The target is a YbgC/FadM family acyl-CoA thioesterase from Sutterella. Its binding site spans several strands, the adjoining loops and the C-terminal helix, and mixes nonpolar surface with basic and acidic side chains.

Target sequence: MSQFTARFPVHIYWEDTDAGGIVYHSNYLKYMERARSDLMRRLAVSQAGELTNPDGQLFVAASVSIRYRRAARLDDDLTVVTRVKQLRRASIVFEQNVVNAKGELVTEGEVRVGCVNRSTLAPSAMKDELYERICRLLDEAEAPAN

Starting minibinder, 86 residues: GSKTPLEKIKEIAKKIVEERGESLTEFENKVGKLEEDKDGIIKLVVQPDALENAELMEAAFDVLDEAEAEYAKDPNKPAQFKQYDV

The two are predicted to dock like this:
Amino acid sequence: MSQFTARFPVHIYWEDTDAGGIVYHSNYLKYMERARSDLMRRLAVSQAGELTNPDGQLFVAASVSIRYRRAARLDDDLTVVTRVKQLRRASIVFEQNVVNAKGELVTEGEVRVGCVNRSTLAPSAMKDELYERICRLLDEAEAPAN
Amino acid sequence: GSKTPLEKIKEIAKKIVEERGESLTEFENKVGKLEEDKDGIIKLVVQPDALENAELMEAAFDVLDEAEAEYAKDPNKPAQFKQYDV
């Protein structure tokens, strides 16, 4: 598997917690989504530009599997660690693990996102430029350690 | 040869769909039809009812991805159809 990982910091604020003082479990889906969106932006994919392009493409969550391992609480510093588990022409499977400041696993996730045409929502292979950028990123992660 | 990438991908998709227990015609009527845009990007034009059915949309992505992954093994494919192993 690829050694590439993307790290996305999430600080826990009051609004993230329930009456029991822990992060609402559904918020982890939001953190994971932000992490994926941040990664796509770093690959120089303009998501806003795709929304205004008649031939634009979007990624939608096709499936999500998530397991909650540990509570997180107000003022915790979490990191969403994202890696590409599978790359296909019309979908990507991400492994997304949320870790706390001690490096402990808070939440495990596997998310399949599908590429769709913006105007029709039809499943579509990614544009070549995006696909090639992802491939180059993964190839760099496979370079020898030095 | 003489077949376009879309034609070859459709042949592969037919096999994939049949392995799932349907004919290509049944899949196309229920889920959608493979098409190619002006830039050679393969897409699956879905039936309106399929857009509102998560299981049919999952099948759409599976067939599209698997057909393109199998086509990527063709030594004569255009470069745009190369696929990386992660």

All structures and outcomes here are computed rather than measured, and real binding may differ. Each candidate is an edit to the parent sequence, meaning the best binder design up to that point.

## Candidate 1: p.Phe61His

Binder Phe61, in helix 4, nestles among target Ala90, Gly114, Cys115, Val116 and Pro123. Histidine is predicted to destabilize the complex severely, and the edit is dropped. The binder can no longer be placed reliably, probably because a smaller, polar ring suits this nonpolar patch poorly.

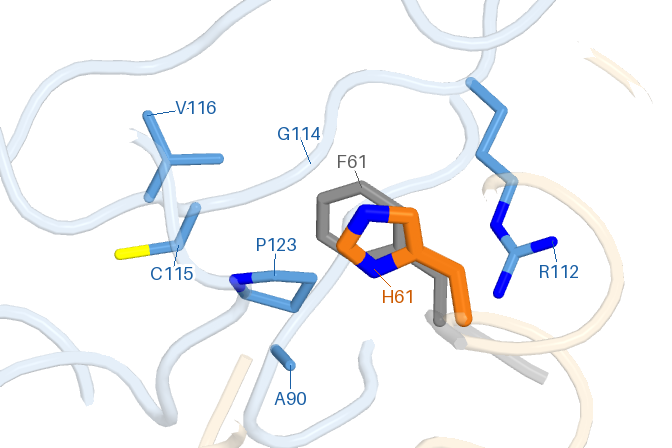
The p.Phe61His edit overlaid on the parent pose, with the old side chain gray, the new one orange and target residues, including Ala90, Val116 and Pro123, blue. Only one of the repeated predictions is pictured each time, with dashes for its possible hydrogen bonds; only those that persist from model to model count as bonds in the text.

## Candidate 2: p.Tyr84Phe

In the binder's C-terminal loop, Tyr84 touches target Cys135, hydrogen-bonds to Asp139 and makes a backbone hydrogen bond with Tyr131. With phenylalanine the modelled interface deteriorates sharply, so tyrosine stays. No dependable bound arrangement emerges. The edit removes only a hydroxyl, and the contacts alone do not explain so large an effect.

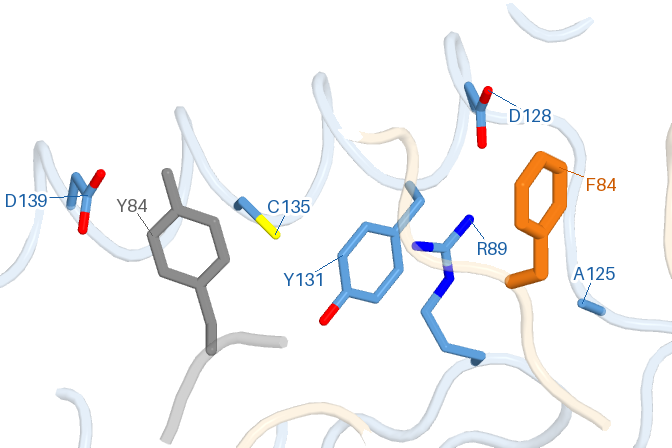
The p.Tyr84Phe edit overlaid on the parent pose, near target Tyr131, Cys135 and Asp139.

## Candidate 3: p.Lys43Gln

Lys43, on binder strand 2, rests against target Ser124. Glutamine is predicted to stabilize the complex greatly and enters the parent sequence. It keeps that contact and adds a hydrogen bond to the serine. Binder Ile41 also reaches target Lys127, although binder Asp39 approaches the like-charged target Asp55. A neutral amide may suit this target loop better than a positive charge.

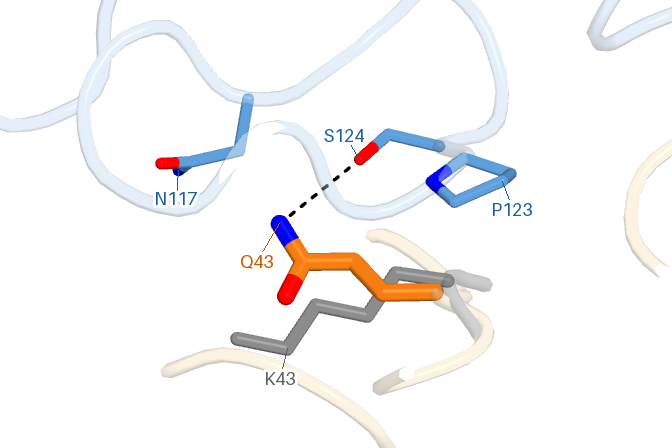
The p.Lys43Gln edit beside target Asn117, Pro123 and Ser124.

## Candidate 4: p.Val86Ile

The binder's terminal Val86 lies against target Val84, Gln86 and Leu87. Isoleucine leaves the modelled interface about as good as before and is not kept. It preserves those contacts and also reaches target Leu138, but extra packing at a chain end may be worth little.

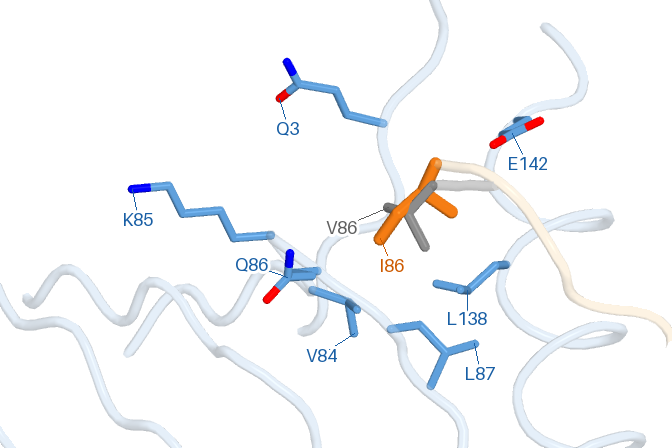
The p.Val86Ile edit with target Val84, Gln86, Leu87 and Leu138.

## Candidate 5: p.Ala60Pro

Ala60, in binder helix 4, only grazes target Pro123. Proline is predicted to destabilize the complex strongly and is discarded. It sits more closely against target Pro123, but contacts shift around it: binder Val46 leaves that residue, and binder Gln43 loses its hydrogen bond to target Ser124. Lacking a backbone amide hydrogen, proline probably distorts the helix next to binder Phe61.

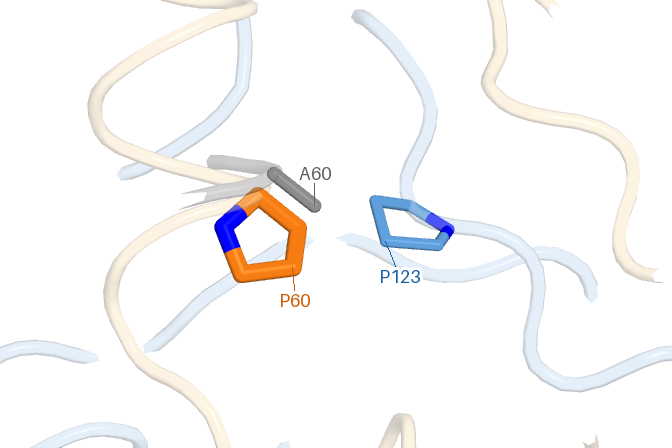
The p.Ala60Pro edit next to target Pro123.

## Candidate 6: p.Tyr84Pro

Binder Tyr84 now touches target Leu87 and Leu138 as well as Tyr131, Cys135 and Asp139. With proline, predicted stability is essentially unchanged, and the parent sequence stands. Proline retains only the contact with target Cys135, and the binder loop loses its backbone hydrogen bonds to target Arg89. Binder Phe81 newly meets target Tyr131 and Glu132, which may compensate.

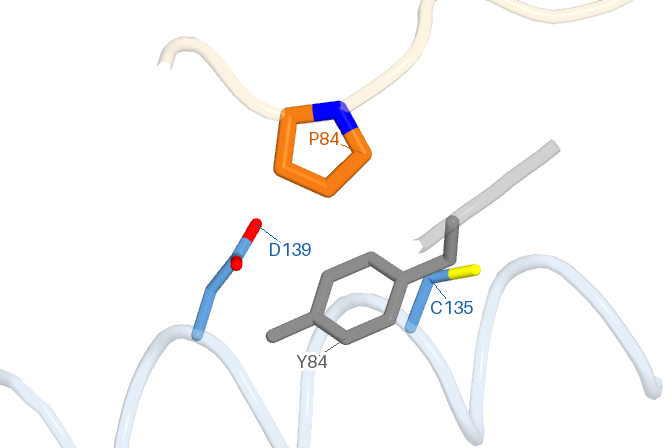
The p.Tyr84Pro edit near target Cys135 and Asp139, with the parent binder overlaid on the new pose.

## Candidate 7: p.Gln83Met

Gln83, in the same binder loop, brushes target Arg88, Arg89 and Tyr131. The modelled interface neither improves nor deteriorates appreciably with methionine, so glutamine remains. Methionine lies against both arginines, but contact with such flexible side chains may offer little.

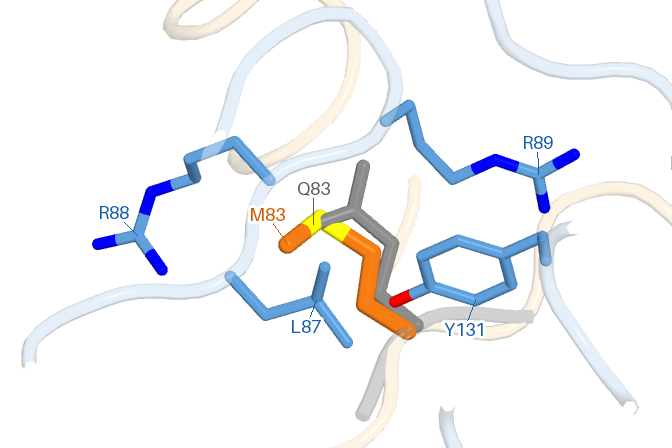
The p.Gln83Met edit among target Leu87, Arg88, Arg89 and Tyr131.

## Candidate 8: p.Phe61Ser

Binder Phe61 covers the target patch that includes Ala90, Val116 and Pro123. Serine is predicted to destabilize the complex drastically and is rejected. The binder's placement becomes uncertain, as with histidine, suggesting that the patch needs a large hydrophobic partner.

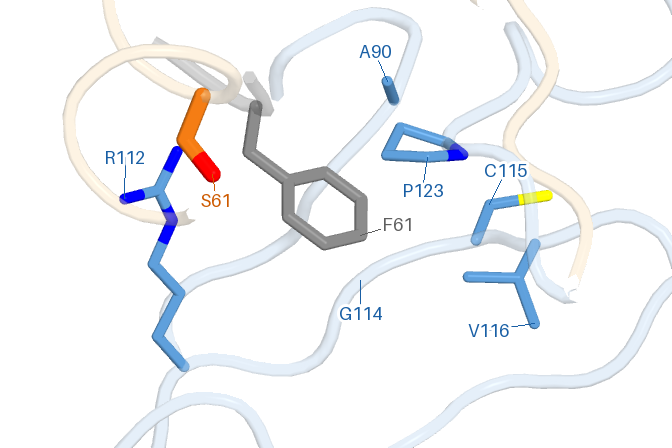
The p.Phe61Ser edit overlaid on the parent pose, with target Ala90, Gly114, Cys115, Val116 and Pro123.

## Candidate 9: p.Glu58Arg

Glu58, on binder helix 4, forms a salt bridge with target Arg112. The modelled interface deteriorates when the charge is reversed, and glutamate is retained. The new arginine sits near target Arg112, making repulsion the likely cause. Binder Val46 and Met57 also lose contact with target Pro123, and new contacts with target Arg88 apparently fail to compensate.

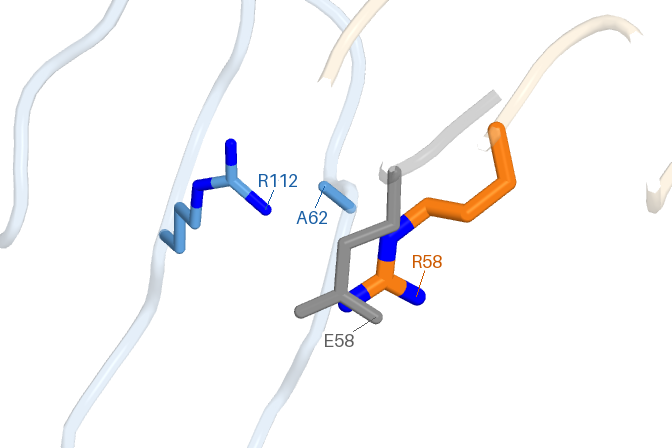
The p.Glu58Arg edit with target Ala62 and Arg112.

## Candidate 10: p.Leu64Val

From helix 4, binder Leu64 reaches target Ala90, Pro123 and Ser124. Valine is predicted to destabilize the complex and is set aside. Of those partners it touches only Ala90. It seems too short to span the gap, and its branched beta carbon is also less favorable in a helix.

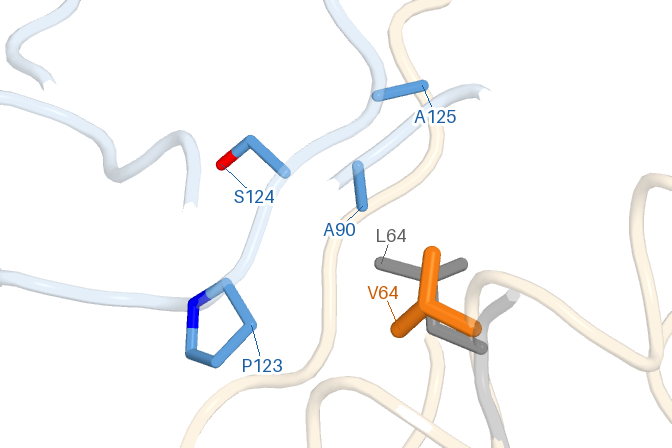
The p.Leu64Val edit facing target Ala90, Pro123, Ser124 and Ala125.

## Candidate 11: p.Lys82Trp

Binder Lys82, in the C-terminal loop, makes a backbone hydrogen bond with target Arg89. With tryptophan the modelled interface deteriorates, so lysine stays. The hydrogen bond disappears, and the ring merely skims target Arg89, Tyr131 and Glu132. Its bulk may displace the loop without finding a pocket.

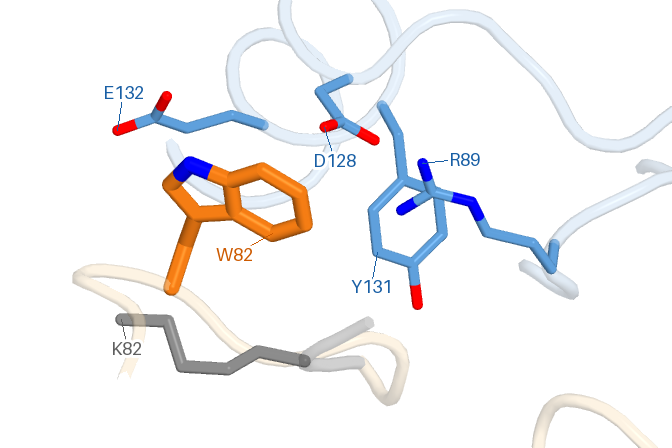
The p.Lys82Trp edit near target Arg89, Tyr131 and Glu132, with the parent binder overlaid on the new pose.

## Candidate 12: p.Tyr84Lys

Binder Tyr84 contacts target Leu87 and lies along the target's C-terminal helix, hydrogen-bonding to Tyr131 and Asp139. The modelled interface improves with lysine, which joins the parent sequence. Lysine keeps the backbone bond to target Tyr131, runs along Cys135 and Leu138, and forms salt bridges with Asp139 and Glu142. Its nonpolar stem and charged tip plausibly match both features of this helix, outweighing the lost bond between binder Lys82 and target Arg89.

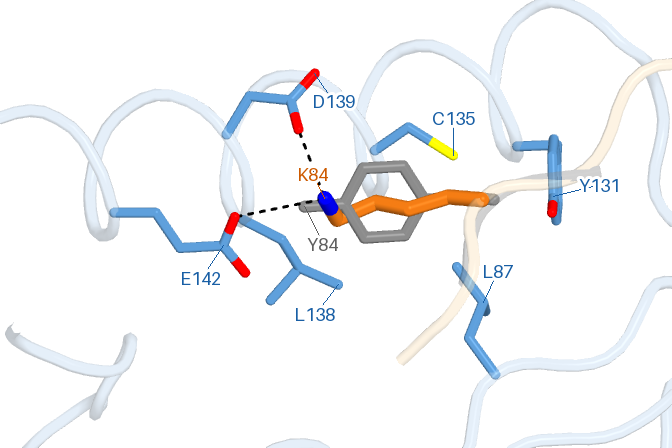
The p.Tyr84Lys edit alongside target Tyr131, Cys135, Leu138, Asp139 and Glu142.

## Candidate 13: p.Glu68Met

Glu68, on binder helix 4, leans on target Arg89 without forming a salt bridge. Methionine is predicted to stabilize the complex and is carried forward. It touches both target Arg89 and Ala125, and binder Lys82 regains its backbone bond to that arginine. A flexible hydrophobic side chain probably extends the nonpolar face of the helix.

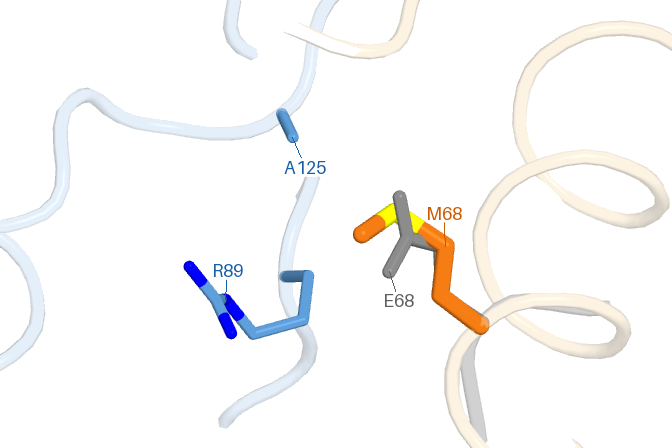
The p.Glu68Met edit with target Arg89 and Ala125.

## Candidate 14: p.Lys38Tyr

Lys38, in a binder loop, makes a salt bridge with target Asp55. Tyrosine makes little difference to predicted stability and is not adopted. It rests against the same aspartate and hydrogen-bonds to it, apparently an even trade.

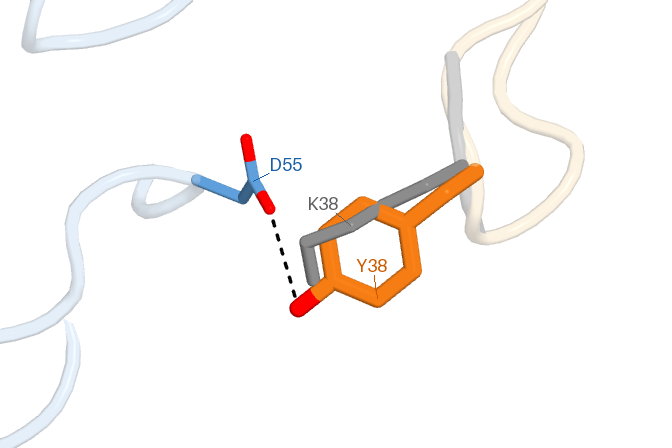
The p.Lys38Tyr edit beside target Asp55.

## Candidate 15: p.Asp65Met

Binder Asp65, in helix 4, touches target Arg88, hydrogen-bonds to Ser91 and the Ala90 backbone, and pairs with the charge of Arg112. The modelled interface deteriorates severely with methionine, and the edit is abandoned. No trustworthy bound structure results, probably because methionine cannot replace the carboxylate's network of polar contacts.

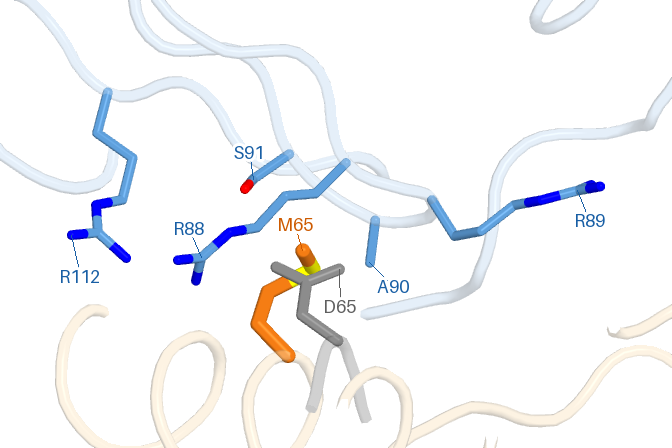
The p.Asp65Met edit among target Arg88, Ala90, Ser91 and Arg112.

## Candidate 16: p.Glu58Asp

In the current parent sequence, binder Glu58 has only marginal contact with target Arg112. Predicted stability holds steady with aspartate, which is not kept. The shorter acid grazes target Ala62, and binder Asp65 loses its salt bridge to target Arg112. Taken with the arginine result, this suggests that avoiding positive charge here matters more than making a particular ion pair.

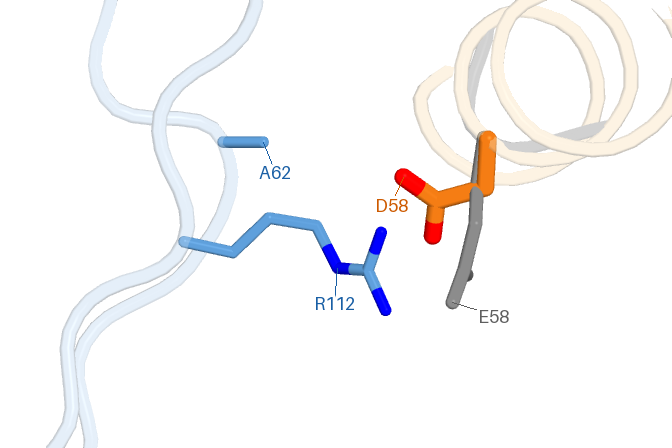
The p.Glu58Asp edit near target Ala62 and Arg112.

## Candidate 17: p.Met57Gly

Met57, on binder helix 4, sits against target Pro123. Glycine is predicted to destabilize the complex, so methionine remains. Glycine makes no persistent target contact, and binder Val46 also leaves target Pro123, despite gains at binder Leu44 and Glu58. Lost hydrophobic cover and a more flexible helix could both contribute.

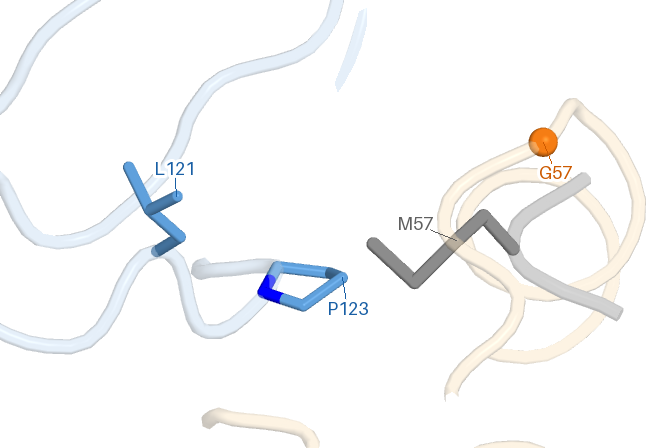
The p.Met57Gly edit with target Leu121 and Pro123.

## Candidate 18: p.Leu44Tyr

Leu44, on binder strand 2, shares a backbone-to-backbone hydrogen bond with target Pro123. The modelled interface fares about equally with tyrosine, and the parent sequence stands. Tyrosine keeps the bond and adds packing against the proline, while binder Val46 shifts to target Ala122 and binder Gln43 hydrogen-bonds to target Asn117. This position probably contributes mainly through its backbone.

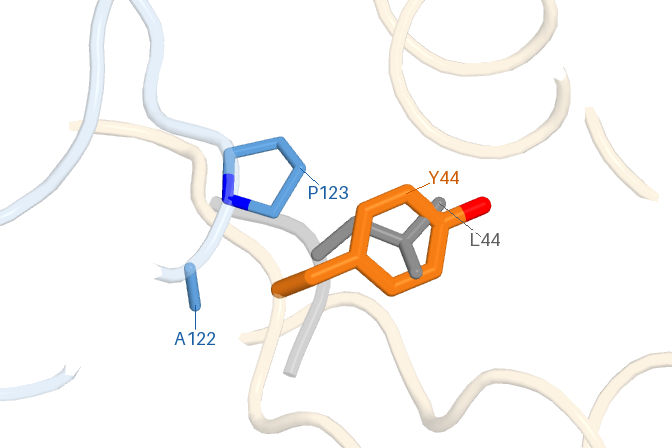
The p.Leu44Tyr edit next to target Ala122 and Pro123.

## The resulting design

The best design is candidate 13, carrying p.Lys43Gln + p.Glu68Met + p.Tyr84Lys. Together these edits are predicted to stabilize the complex greatly relative to the start, and the interface is modelled with confidence.

Final sequence: GSKTPLEKIKEIAKKIVEERGESLTEFENKVGKLEEDKDGIIQLVVQPDALENAELMEAAFDVLDEAMAEYAKDPNKPAQFKQKDV

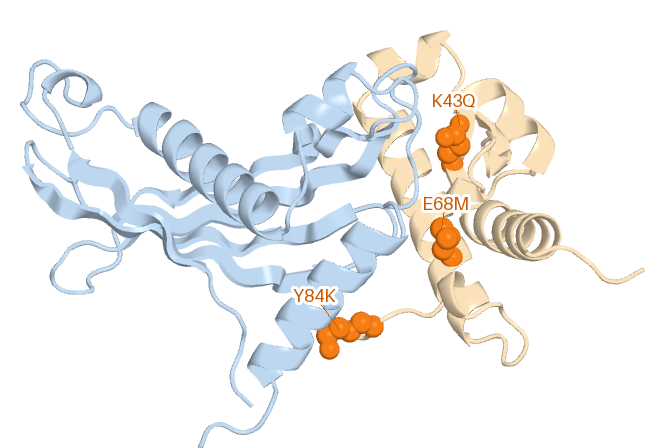
The whole final complex, with the target pale blue, the binder pale orange and the side chains of p.Lys43Gln + p.Glu68Met + p.Tyr84Lys as orange spheres.

## What the predictions favor

The predictions favor a hydrophobic face on binder helix 4, set against the target surface around Ala90, Val116, Pro123 and Ala125. That means phenylalanine at binder position 61, supported by nonpolar side chains with enough reach at 57, 64 and 68. Beside them, binder Asp65 supplies hydrogen bonds to target Ala90 and Ser91. These may matter more than its salt bridge, which one candidate loses without evident cost.

Binder strand 2 holds target Ala125 and Pro123 through the backbones of binder residues 42 and 44. Between them glutamine is favored over lysine, although its hydrogen bond to target Ser124 is absent from the final model and may not explain the gain. At binder position 84, lysine facing target Asp139 and Glu142 does best, while the tolerance of proline but not phenylalanine remains unexplained.

Added packing at binder positions 38, 44, 83 and 86 brings no clear predicted benefit. The binder changes to avoid, according to the models, are smaller polar residues at 61, a nonpolar replacement at 65, positive charge at 58, a bulky ring at 82, shortened side chains at 57 or 64, and proline at 60 within the helix.